The target was human adapter SH3BGRL.

Target sequence: VIRVYIASSSGSTAIKKKQQDVLGFLEANKIGFEEKDIAANEENRKWMRENVPENSRPATGYPLPPQIFNESQYRGDYDAFFEARENNAVYAFLGLTAPPGSKEAEVQAKQQA

Starting antibody Fv, numbered sequentially along its heavy (H:) and light (L:) chains: VH: EVQLVESGAEVKKPGSSVKVSCKASGGTFSNYAISWVRQAPGQGPEWMGGIIPILGIAKYAPKFQGRVTITADDFAGTVYMELSSLRSEDTAMYYCAKDSSGWYDFDYWGKGTTVTVSS VL: QSVLTQPPSVSAAPGQKVTISCSGSSSNIGNDYVSWYQQLPGTAPKLLIYENNKRPSGIPDRFSGSKSGTSATLGITGLQTGDEANYYCGTWDDSLSAYVVFGGGTKLTVL

All structures and binding outcomes reported here were predicted by computation rather than measured.

## Candidate 1

H:Y104D and L:N31D were introduced into the starting design, the initial reference. H:Tyr104 had hydrogen-bonded to target Arg45, and the L:Asn31 backbone to target Lys46. In predicted binding, the advantage went to the reference. The candidate could not be placed reliably, so loss of the tyrosine's hydrogen bond remained only a possible cause.

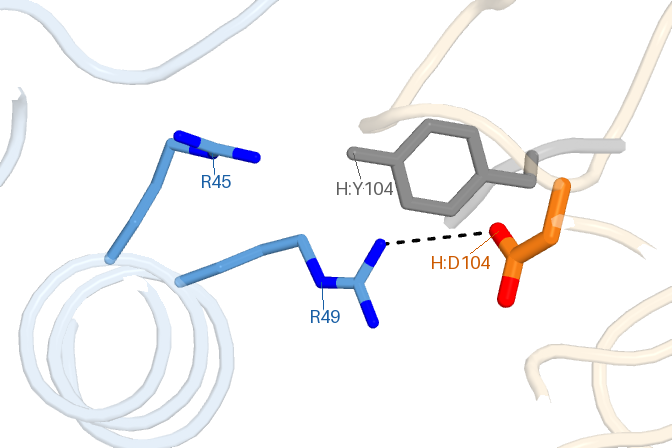
H:Y104D near target Arg45 and Arg49, with the old side chain gray, the new one orange and target residues blue. Here and below, any dashes link polar atoms that lie close in one sampled model; the text follows the consensus of the predictions, so the two can differ.

## Candidate 2

H:G102E replaced a CDR-H3 glycine whose backbone bonded to target Arg49. Predicted binding was essentially flat, and the reference was kept. The modelled placement was too uncertain to show whether the glutamate found a partner.

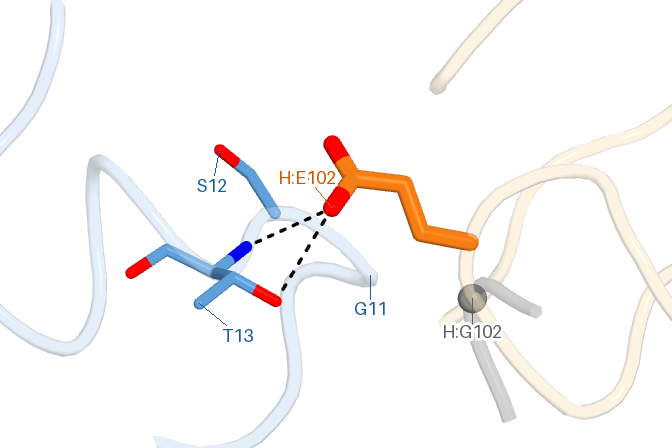
H:G102E with target Gly11, Ser12 and Thr13, the old binder superimposed on the new pose.

## Candidate 3

H:T28P altered a CDR-H1 residue without persistent contacts, while L:D94S removed a CDR-L3 salt bridge to target Lys46. The variant was predicted to bind better and became the reference. Neither new residue engaged the target steadily, so the contacts did not explain the gain. Proline may have stiffened its loop, but the substitutions were not separated.

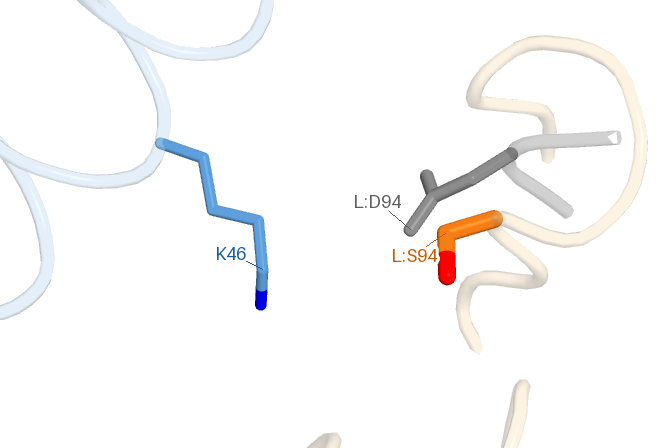
L:D94S beside target Lys46.

## Candidate 4

The reversion H:P28T, at a noncontacting position, accompanied H:S101Y in CDR-H3, where serine grazed target Gly61. The pair was expected to leave the complex about as stable, and was not retained. Tyrosine likewise only brushed Gly61, suggesting that its ring added little. H:Tyr32 gained contacts with target Thr60 and Gly61, while H:Asn31 lost its packing against Gly61.

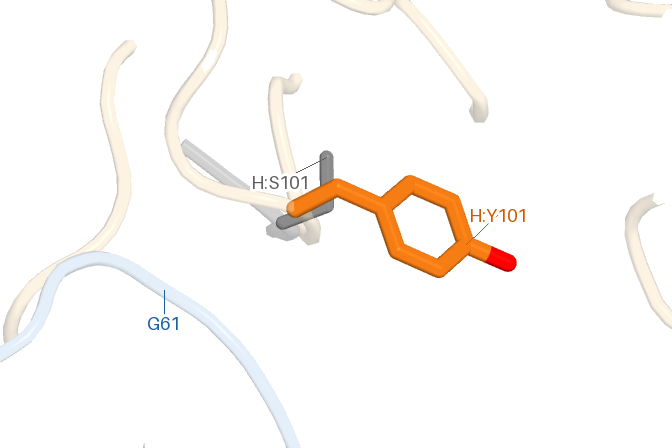
H:S101Y beside target Gly61.

## Candidate 5

This candidate combined H:I54S, H:S100R, H:W103Y, H:Y104Q and L:K54Y. In CDR-H2, H:Ile54 had bonded through its backbone to target Ser10 and rested against Ile15 and Leu64. In CDR-H3, H:Ser100 had bonded to target Gly61, H:Trp103 had lain against Arg49, Glu50 and Arg57, and H:Tyr104 had bonded to Arg45. L:Lys54 had paired with target Glu54.

Relative to the reference, the predicted interaction was far weaker, and the set was discarded. No dependable arrangement emerged. Stripping away hydrophobic and aromatic surface plausibly contributed, although no single substitution could be blamed.

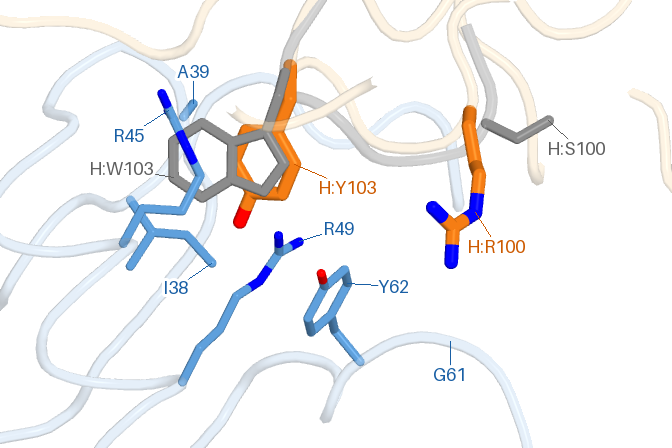
H:W103Y and H:S100R with target Arg45, Arg49, Gly61 and Tyr62, the old binder superimposed on the new pose.

## Candidate 6

H:P28T was paired with H:G50W in CDR-H2; neither original residue made lasting contact with the target. The variant appeared in the model to bind far less strongly than the reference and was dropped. Its binding mode was unresolved. Because candidate 4 had tolerated the same reversion, the likelier cause was tryptophan crowding the neighbouring loops at a site that had held no side chain.

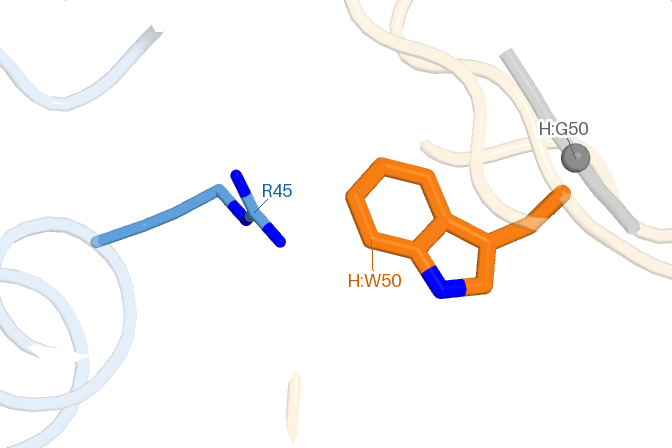
H:G50W near target Arg45.

## Candidate 7

H:P28T was next combined with L:V100Y in CDR-L3, again at positions lacking stable contacts. Predicted binding was a tie, leaving the reference in place. Neither new residue engaged the target. As in candidate 4, H:Tyr32 gained contacts with target Thr60 and Gly61 while H:Asn31 lost some of its own, suggesting an even exchange within CDR-H1.

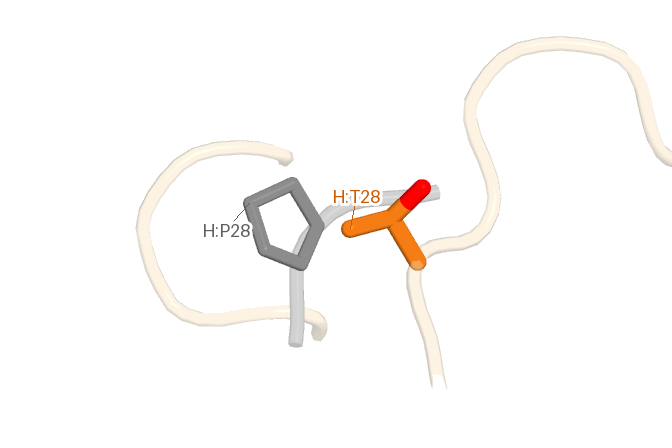
H:P28T, the old binder superimposed on the new pose, with no target residue near enough to draw.

## Candidate 8

H:D105E, L:N31D and L:V100E were made together. Of the original residues, only L:Asn31 in CDR-L1 reached the target, lightly touching Lys46 and Glu50. Computed binding stayed level with the reference, which was kept. L:Asp31 formed a salt bridge and a backbone hydrogen bond with target Lys46, but H:Asn31 lost its bonds to the target Tyr62 backbone, possibly cancelling the benefit of the charge pair.

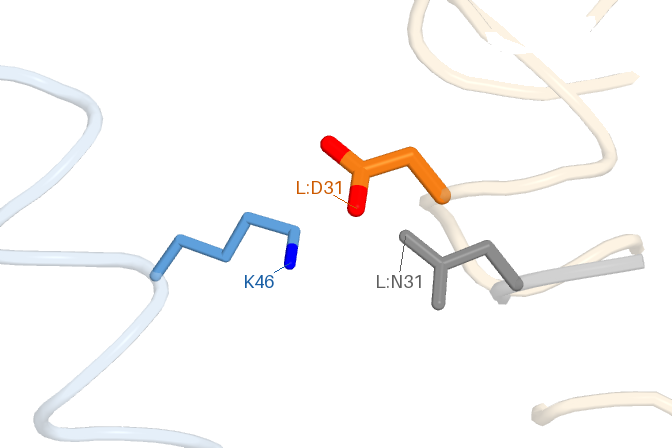
L:N31D beside target Lys46.

## Candidate 9

H:D105E, L:N31D and L:V100E were repeated with two CDR-H2 substitutions, H:I52M and H:A58T. H:Ile52 had nestled against target Arg45 and Tyr62, whereas H:Ala58 had no consistent partner. This variant was predicted to bind better, and all five substitutions passed into the reference.

H:Met52 kept the same neighbours, H:Thr58 remained unengaged, and L:Asp31 again paired with target Lys46. H:Tyr104 gained packing against target Arg45, although the bridge from L:Lys54 to target Glu54 was lost. Comparison with candidate 8 implicated the CDR-H2 pair in this background, perhaps because flexible methionine fitted more closely than branched isoleucine.

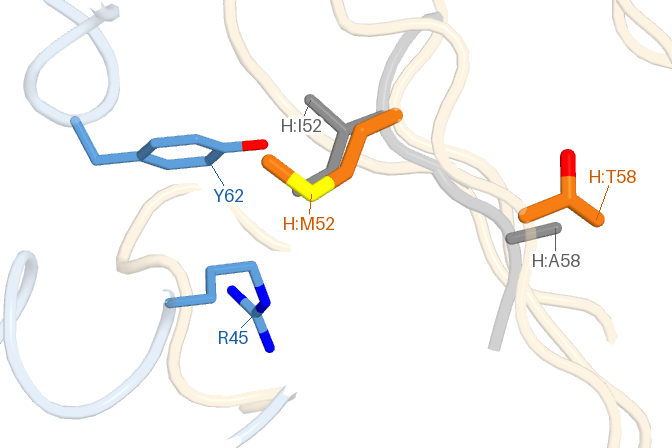
H:I52M and H:A58T with target Arg45 and Tyr62.

## Candidate 10

L:K54R replaced a CDR-L2 lysine that only just reached target Glu54. It was expected to leave the strength of the complex essentially unchanged and was not adopted. The longer arginine formed a salt bridge with Glu54, but H:Asn31 lost packing against target Gly61 and Leu64, so gains and losses may have balanced.

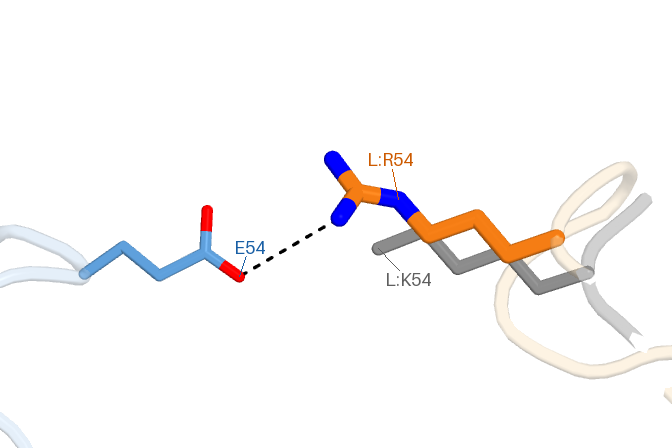
L:K54R beside target Glu54.

## Candidate 11

H:M52I restored isoleucine beside target Arg45 and Tyr62, while H:W103Y and H:Y104W swapped the CDR-H3 aromatics. The tryptophan had covered target Arg49 and Glu50, and the tyrosine had both bonded to and leaned on Arg45. The modelled interaction was slightly weaker than that of the reference, which stood.

H:Ile52 kept the same partners, but H:Tyr103 retained only Arg49, and H:Trp104 merely skimmed target Glu42 and Arg45. Losing the tyrosine's hydrogen bond may have outweighed new hydrophobic contacts from H:Ile54 and H:Leu55.

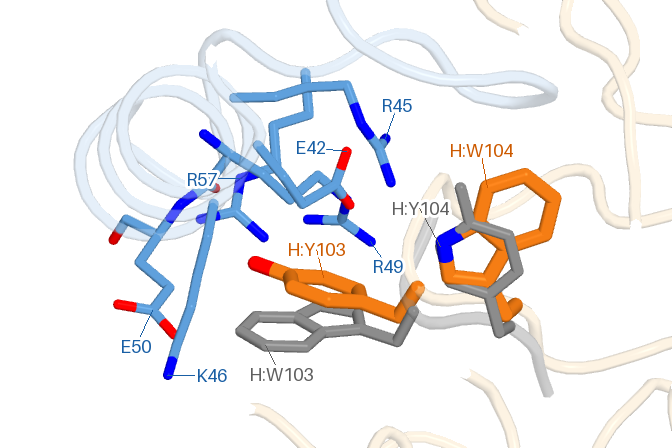
H:W103Y and H:Y104W with target Glu42, Arg45, Arg49 and Glu50.

## Candidate 12

L:S35Y, L:E51D and L:S94R changed one residue in each light-chain CDR, none previously in sustained contact with the target. The prediction indicated far stronger binding, and the candidate became the reference.

L:Asp51 formed a salt bridge with target Arg49, and L:Arg94 formed one with target Glu43 despite lying near the like charge of Lys46. L:Tyr35 made no steady contact, though it may have supported adjacent loops. Better charge matching along this helical surface was a plausible explanation, but the individual contributions were not isolated.

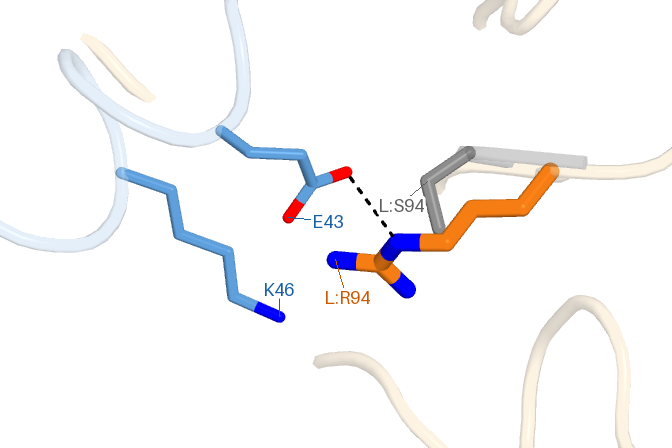
L:S94R with target Glu43 and Lys46.

## Candidate 13

H:S35H in CDR-H1, H:G50S and L:K54R all replaced residues without regular target contacts. Neither candidate nor reference held a predicted advantage, so the reference remained. L:Arg54 again bridged to target Glu54 without evident benefit, while the new heavy-chain residues stayed unengaged. Tolerance of H:Ser50 was consistent with a site that accepted a small side chain but not tryptophan.

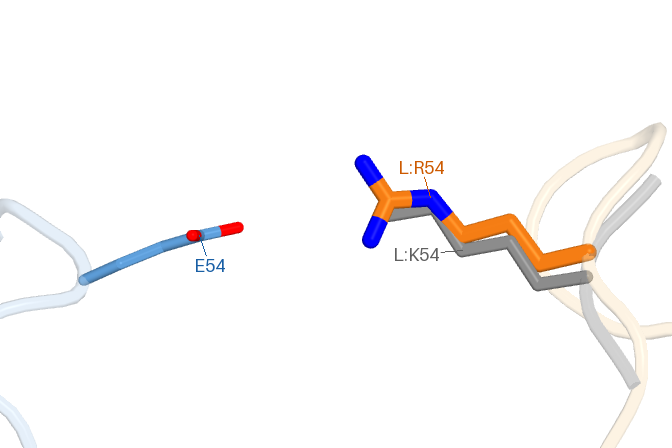
L:K54R near target Glu54.

## Candidate 14

H:G102D was combined with L:Y35S and L:K54R. The glycine backbone had bonded to target Arg45, whereas neither light-chain residue had a stable target partner. Predicted binding fell sharply against the reference, and the candidate was rejected.

H:Asp102 made a backbone bond to target Arg49 and a salt bridge with Arg57, and L:Arg54 paired with target Glu54. However, H:Ser100 lost its bond to target Tyr62, H:Trp103 its packing against Lys46, and L:Tyr33 its bond to Glu50. Since L:K54R had been neutral, the aspartate, the removal of L:Tyr35, or both probably disturbed the loops.

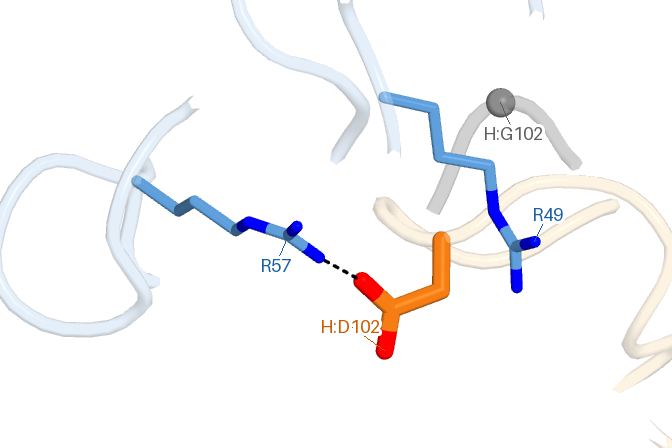
H:G102D with target Arg49 and Arg57, the old binder superimposed on the new pose.

## Final design and interface requirements

Candidate 12 was the best design overall, with a confidently modelled interface and predicted binding far better than at the start. It carried H:T28P, H:I52M, H:A58T, H:D105E, L:N31D, L:S35Y, L:E51D, L:D94R and L:V100E.

Final sequence: VH: EVQLVESGAEVKKPGSSVKVSCKASGGPFSNYAISWVRQAPGQGPEWMGGIMPILGITKYAPKFQGRVTITADDFAGTVYMELSSLRSEDTAMYYCAKDSSGWYEFDYWGKGTTVTVSS VL: QSVLTQPPSVSAAPGQKVTISCSGSSSNIGDDYVYWYQQLPGTAPKLLIYDNNKRPSGIPDRFSGSKSGTSATLGITGLQTGDEANYYCGTWDRSLSAYEVFGGGTKLTVL

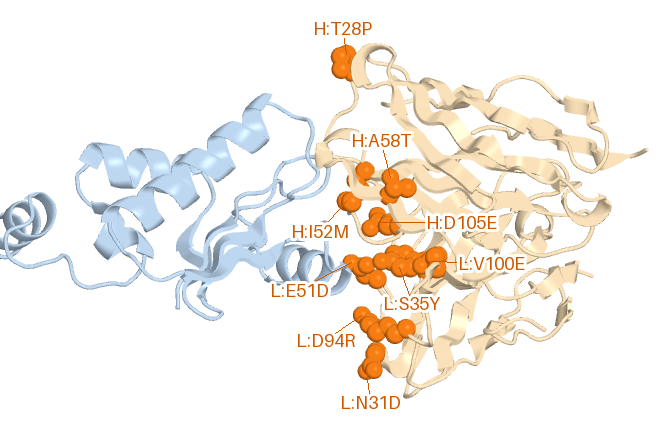
The final complex, with the target pale blue, the binder pale orange and side chains that differ from the start as orange spheres.

Against the target's loops, the predictions favored hydrophobic side chains and backbone hydrogen bonds. H:Met52, H:Ile54, H:Leu55 and H:Ile57 together covered target Ala7, Ile38, Ala39, Tyr62 and Pro65, along with helical Ile15 and Arg45. The CDR-H2 backbone bonded to target Ser9 and Ser10, while the small polar H:Asn31 and H:Ser100 held the target backbone at Thr60 and Tyr62.

Along the target's charged helix, they favored aromatics surrounded by complementary charges. H:Trp103 lay across target Glu42, Arg45, Lys46 and Arg49, with H:Tyr104 bonded to Arg45 and L:Tyr33 to Glu50. Acidic L:Asp32 and L:Asp51 met target Lys46 and Arg49, and basic H:Lys59 and L:Arg94 met Glu42 and Glu43, respectively.

The predictions argued against bulk at H:Gly50, replacement of the CDR-H3 aromatics, and H:G102D combined with loss of L:Tyr35, although each warning rested on grouped substitutions. An added salt bridge was not sufficient in itself, as those to target Glu54 showed; new charges appeared most useful on the helix, with the surrounding packing and backbone bonds largely preserved.